# Reshaping a minibinder for Trichogramma odorant-binding protein 1

A methionine, flexible and oily, sits at the heart of this site on odorant-binding protein 1 from Trichogramma, amid hydrophobic helical surface bordered by loops and basic side chains. The binder, a 94-residue miniprotein, approached it mainly with its second helix. All structures and outcomes described here are unverified predictions from a structural model, not measurements.

Target: MKLKVSGSIMFILSIYLLNVQCAKMSLEELKKMVKPISSTCKKKNNVPEDLLLASYSGVFAREKSLMCYYRCLATMLKVMNKQGQFSLDKMFAQVDLLVVEELAPRIKEIAKDCYDSTPKVDDACEYTYDLVVCAYNIDSSLSVLSR

Starting binder: SEEEKRAQFEAYLAFIKAEAKIARGELDKLEEAKRNGEETEDTDDDQLQLEFRLYVIEWYLNAAAKQDPDDPELQALKARYERIKKENEEFQNS

Backbone model:
């Protein structure tokens, strides 16, 4: 009996499996990765420092600069399309790519719950803001936006 | 194990290489849109997505460097990434 599978097939399977098993990020690592992304979106939207800091503890001012800051984050992460629609499939793909398996199911559950329960509005900044507030209210311990 | 660590390192390099190729194309498209006067609010969104990809590439470059910082392919990929990053910064400042 020939015990070896073709070297090319084993190599292709190994690459495919390793791409699925790329090192995933813990909550603390996600917070570190998000900091430059947050800084970019804060700058682009001229977000007042006090509004941003308050949001880290769940005080969400309904101000356009902060709302569009959240839209900017969603755009950077490729979970918001050009029509201002949140893509649950792309959110799941980003979570599966980047987040440790211990956290990923809970984050996806929250994302789906908020997607299903948040009324769609035409303003993408307001819609994204409503999604973020919803997710925070379900489980603030999973927020990656912090000092 | 040593074998698992080497396989993970090779996976990091393969991922970085694929992502760098995509990032190169994304920057080329943004540069072309500007040369042709075709920039829109959508190209601003594309710019933000390129910046995220560059952050992810950097994260995996750092992870690979912890395992074998002097690997020649890793060093070549780091140089390729730094060229794309520098060109993107110059593009945004032009």

Every mutation was made in the binder, and each trial was compared with the working design, the best found up to that point.

## The hydrophobic center and its borders

In trial 1, Y12K and F52L were predicted to be detrimental to binding. Binder Y12 had touched target A23, while F52 had nestled among target M33, I37, M76, L77 and L98. The variant could not be placed reliably, but leucine may have been too small to span that patch.

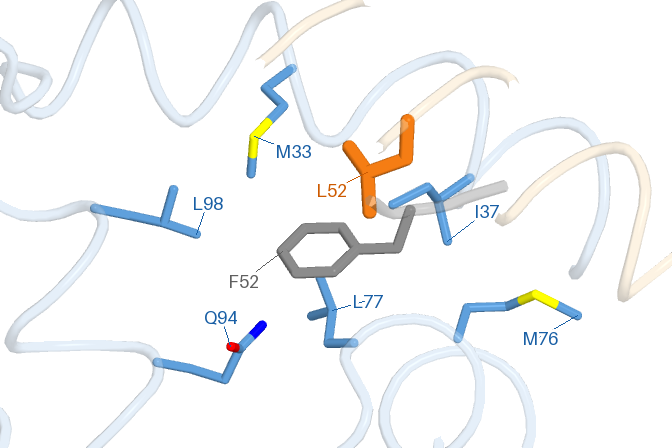
F52L beside target M33, I37, M76, L77 and L98, with the old side chain gray, the new one orange and target residues blue. In every panel, a dashed line is a polar contact in that particular model; only those that persist from model to model count as bonds in the text.

Trial 2 paired E10K with D45A, and the predicted call was sharply reduced binding. E10 had no stable partner, whereas D45 had formed a salt bridge with target R71 and touched T75. No dependable pose emerged, though exchanging two acids for lysine and alanine plausibly suited this basic border poorly.

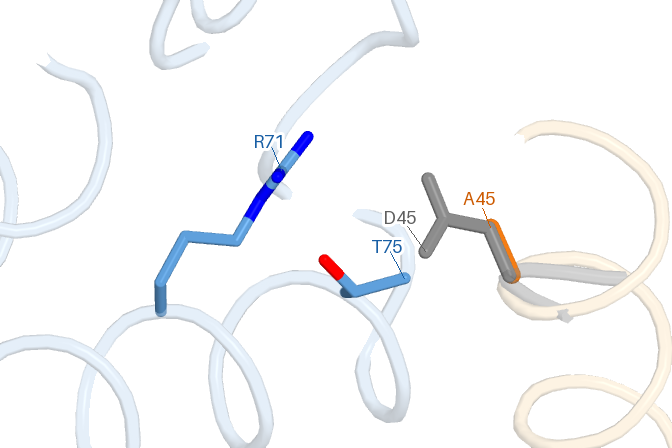
D45A near target R71 and T75, with the variant laid onto the earlier pose.

Introduced in trial 3, E51M and Y60W produced a large predicted gain. E51 had only grazed target T40 and M76; methionine settled against both, replacing a charge beside oily surface. Y60 had skimmed target A23 and L97; the larger tryptophan rested against C22 and L97 and hydrogen-bonded to the A23 backbone. Binder Y12 shifted from target A23 to C22. Either mutation could have driven the gain, and both entered the working design.

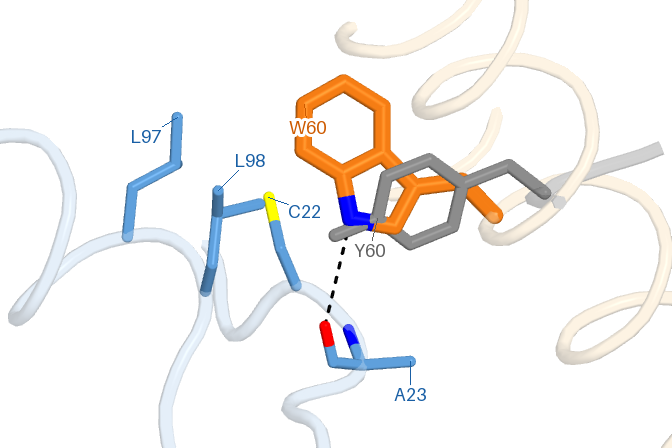
Y60W beside target C22, A23, L97 and L98.

## Along the second helix

With D46E and Y55F in trial 4, the binder was expected to engage the target far less readily. The longer acid at 46 lost the salt bridge to target K82, and F55 kept target P36 and I37 but let go of M33. Both substitutions were conservative, and these contacts did not clearly account for so large a drop.

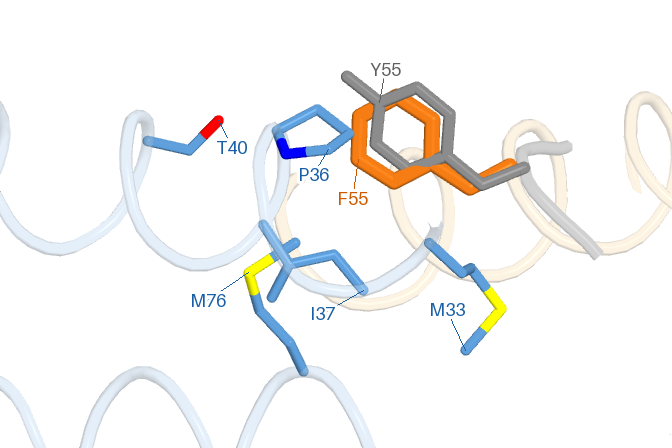
Y55F near target M33, P36 and I37.

In trial 5, F15S and L48Y made predicted binding much weaker. Serine scarcely reached target C22, which the phenylalanine had covered. L48 had fitted against target K44, C72 and M76; tyrosine kept M76 but traded the others for T40, suggesting that its ring fitted that niche poorly.

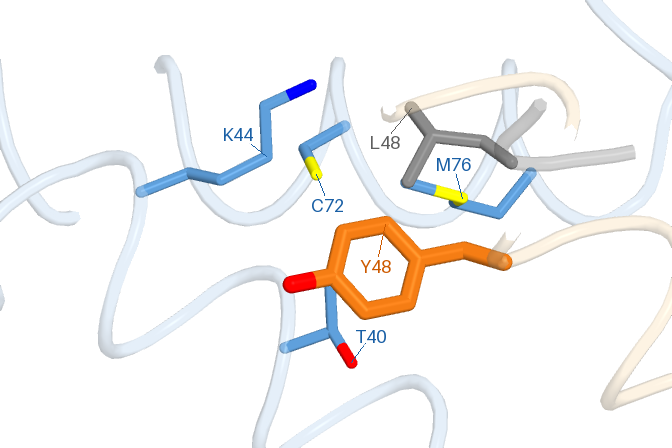
L48Y among target T40, K44, C72 and M76.

Applied in trial 6, L48M and A63V were predicted to be strongly detrimental. M48 retained target C72 and M76 but exchanged K44 for T75. V63 lost alanine's faint contact with target A23, and binder D46 lost its bridge to target K82. Leucine's branched shape may have mattered, as may valine's poorer fit in helices.

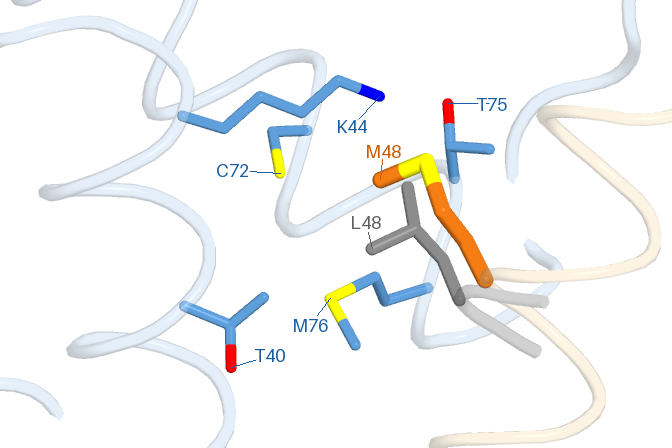
L48M among target K44, C72, T75 and M76.

Trial 7 combined D45E with A63V, and the prediction was again greatly reduced binding. D45 by now touched only target T75; glutamate added a salt bridge to R71, while V63 merely brushed A23. However, binder M51 lost target M76 and binder F52 lost target L98. A peripheral bridge apparently could not offset a looser center.

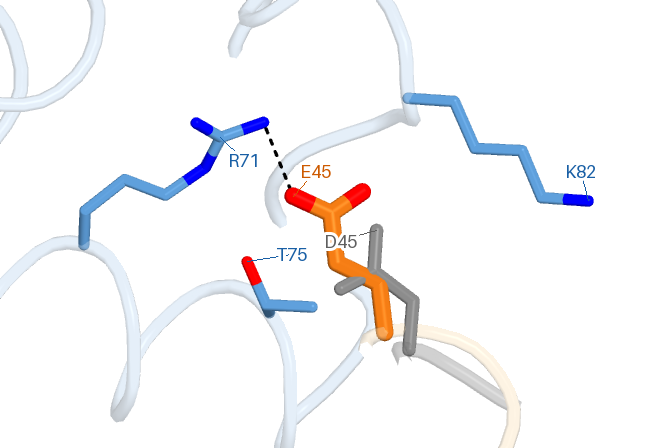
D45E near target R71, T75 and K82.

In trial 8, D42Q and W60F produced a large loss in predicted binding. D42 had leaned on target K82, and W60 had joined target C22, A23 and L97. The new arrangement was uncertain, but phenylalanine lacks the indole NH that probably bonded to the A23 backbone.

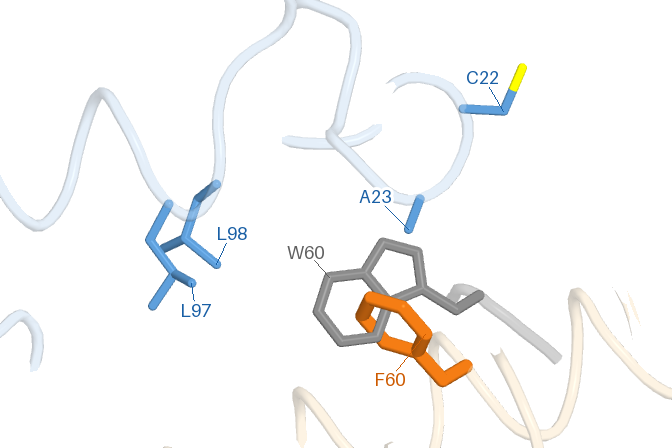
W60F beside target C22, A23 and L97.

## The polar rim and the target's loops

Carrying D45H and A63Y in trial 9, the binder was expected to bind about as before. H45 kept target T75 and added N81 and K82, and Y63 made firmer contact with A23. Binder Y12 gained target A23 and binder L48 gained target T75, but M51 slipped off target M76. Broader contact brought no clear benefit, and neither mutation was kept.

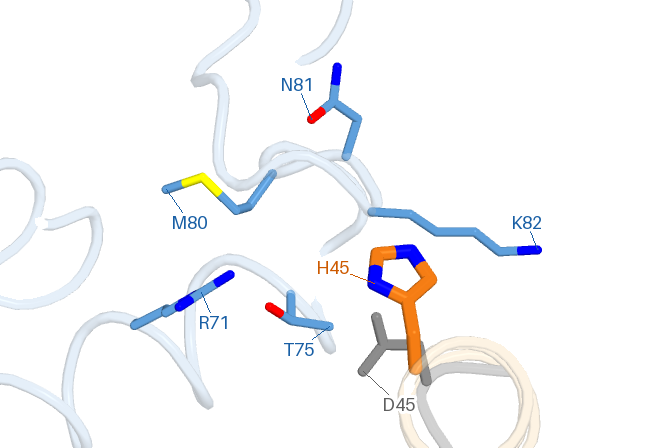
D45H near target T75, N81 and K82.

In trial 10, D42A and M51Q made predicted binding essentially no different. A42 still touched target K82, while Q51 kept target M76 and hydrogen-bonded to T40. Position 51 thus seemed to accept a long, uncharged side chain even when polar. The working design stayed unchanged.

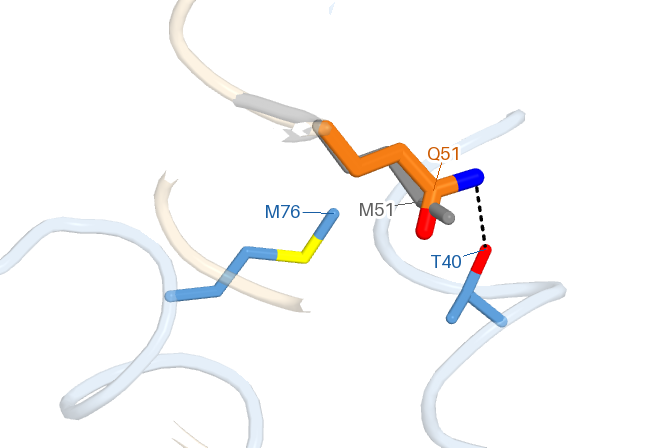
M51Q beside target T40 and M76.

For trial 11, F15L and R53I were predicted to be detrimental. I53 replaced a positive charge near target K78 with direct contact, which should have eased repulsion. Yet L15 no longer held target C22, and binder D46, M51 and F52 lost target K82, M76 and L98, respectively. Those losses probably outweighed any relief.

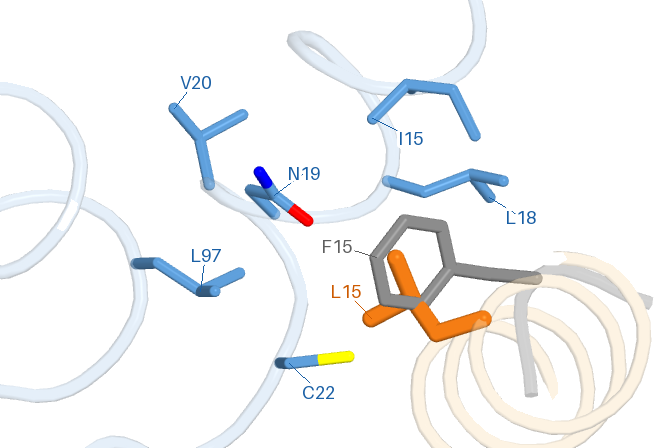
F15L near target L18, V20 and C22.

Trial 12 tested D46Y and W59K, and the model called binding far weaker. D46 had bridged to target K82, and W59 had lain across target M25, E29 and M33. No trustworthy pose remained; lysine, though able in principle to pair with E29, offers no broad ring for the methionines.

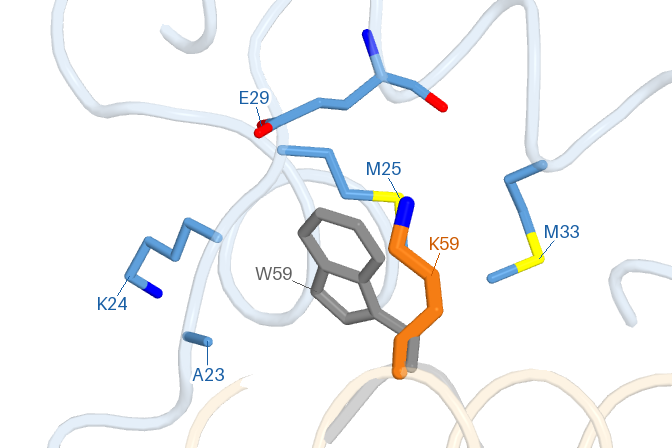
W59K near target M25, E29 and M33, with the variant laid onto the earlier pose.

Introduced in trial 13, Q8N and A63L produced a steep predicted loss, with no settled binding position. Q8 had made no lasting contact and A63 had only grazed target A23, so the contacts left this result unexplained.

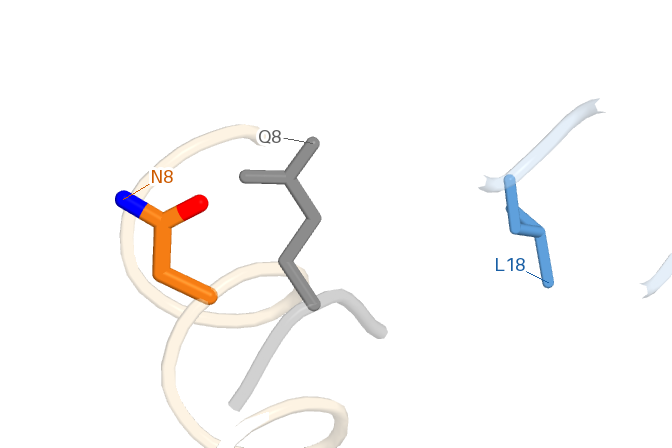
Q8N near target L18, with the variant laid onto the earlier pose.

## The helical groove and the aromatic flank

With D42E and L48K in trial 14, the binder was expected to bind much less readily. D42 had touched target K82, and L48 had filled the niche at target K44, C72 and M76. The pose became unreliable, plausibly because lysine brought charge against oily surface and close to K44.

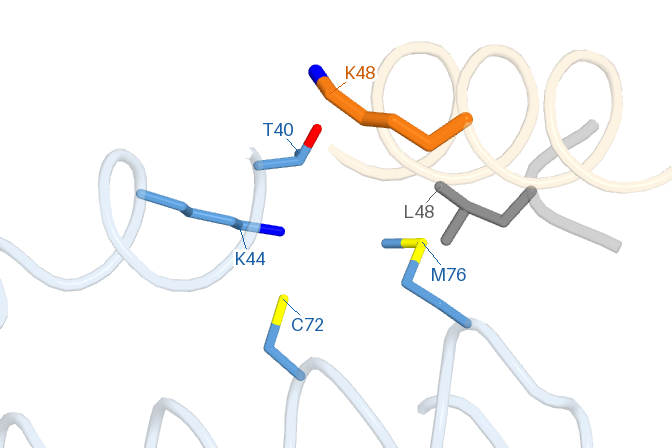
L48K among target K44, C72 and M76.

In trial 15, F52Y and Y55L left predicted binding about the same. Y52 preserved the ring's hydrophobic contacts, added target M33 and hydrogen-bonded to Q94. L55 kept target P36 and I37 but released M33, and binder M51 reached target P36. Gains and losses may have balanced, and neither mutation was adopted.

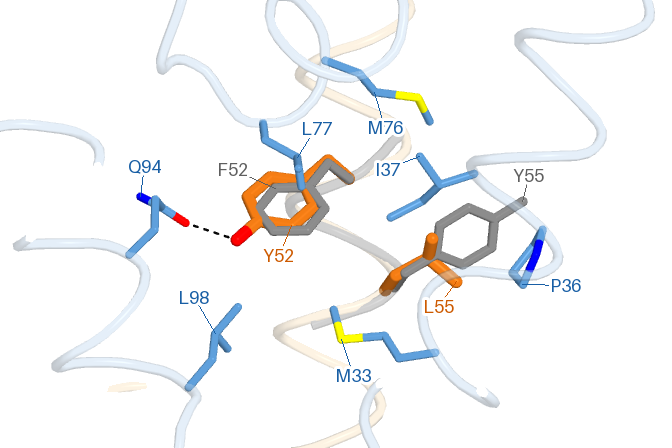
F52Y and Y55L near target M33, P36, I37, M76 and Q94.

Applied in trial 16, Y12F and Y55H were predicted to be beneficial. F12, free of the hydroxyl, touched target A23 as well as C22, and binder F15 gained target Y16. H55 kept only target P36, giving up M33 and I37, and binder D46 lost its bridge to target K82. A snugger first helix may explain the gain, though neither mutation was tested alone. Both joined the working design.

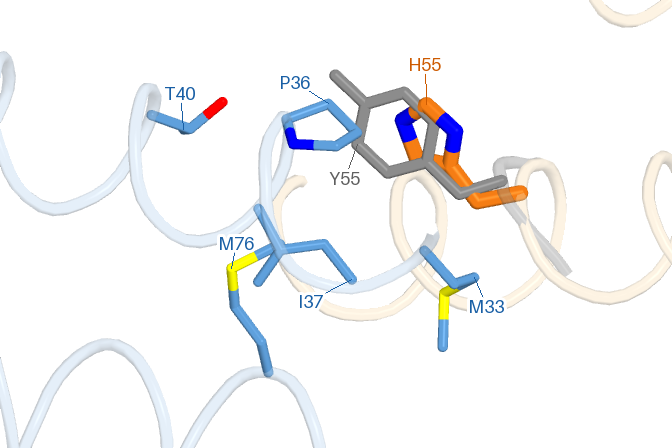
Y55H near target M33, P36 and I37.

Trial 17 paired E19Q with W59F, and the predicted call was severely reduced binding. E19 had no regular partner, whereas W59 had stretched along target A23, K24 and M25. The variant's placement was doubtful, but the smaller ring may have covered too little of this loop.

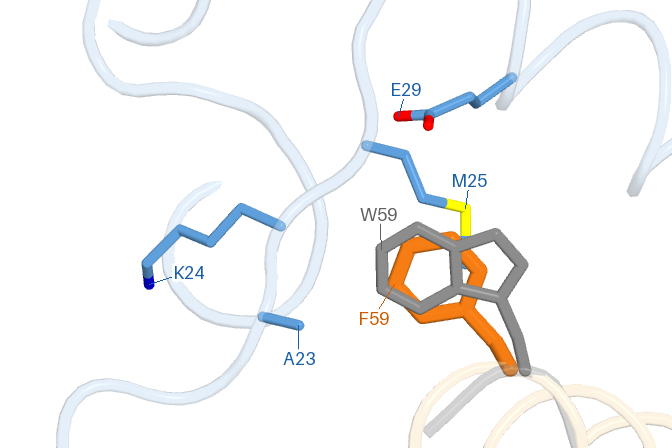
W59F near target A23, K24 and M25, with the variant laid onto the earlier pose.

## What this target wants

The best design, from trial 16, carried Y12F, E51M, Y55H and Y60W. It was predicted to bind far better than the start, with a confidently modelled interface.

Final binder: SEEEKRAQFEAFLAFIKAEAKIARGELDKLEEAKRNGEETEDTDDDQLQLMFRLHVIEWWLNAAAKQDPDDPELQALKARYERIKKENEEFQNS

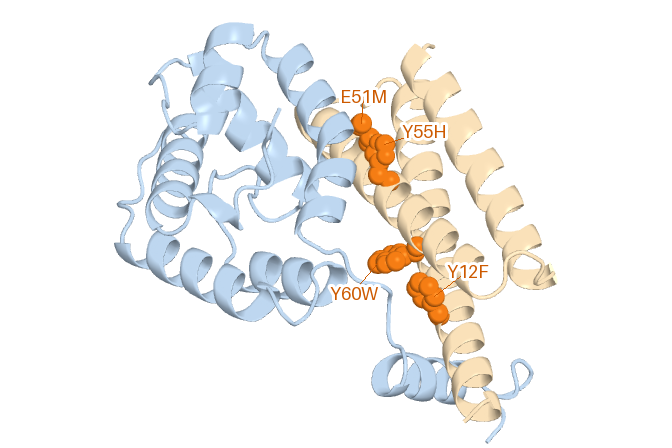
The final complex, with the target pale blue, the binder pale orange and side chains differing from the start as orange spheres.

Mutations always came in pairs, so preferences at single positions remain inferences. At the center, the predictions favor leucine at binder 48 against target K44, C72 and M76, an aromatic ring at 52 in the hydrophobic patch, and a long, uncharged side chain at 51 beside target T40 and M76. Along the target's C22–M25 loop, they favor phenylalanines at binder 12 and 15 and tryptophans at 59 and 60, the latter bonding to the A23 backbone. Histidine at 55, touching only target P36, appears sufficient.

At the rim, binder E26 and D42 paired with target K78 and K82, and binder Q49 bonded to the target's T75 backbone, but adding a salt bridge did not guarantee a predicted gain. The predictions argue against shrinking the rings at 15, 52, 59 or 60, replacing L48, putting valine or leucine at 63, or gaining edge contacts at the center's expense.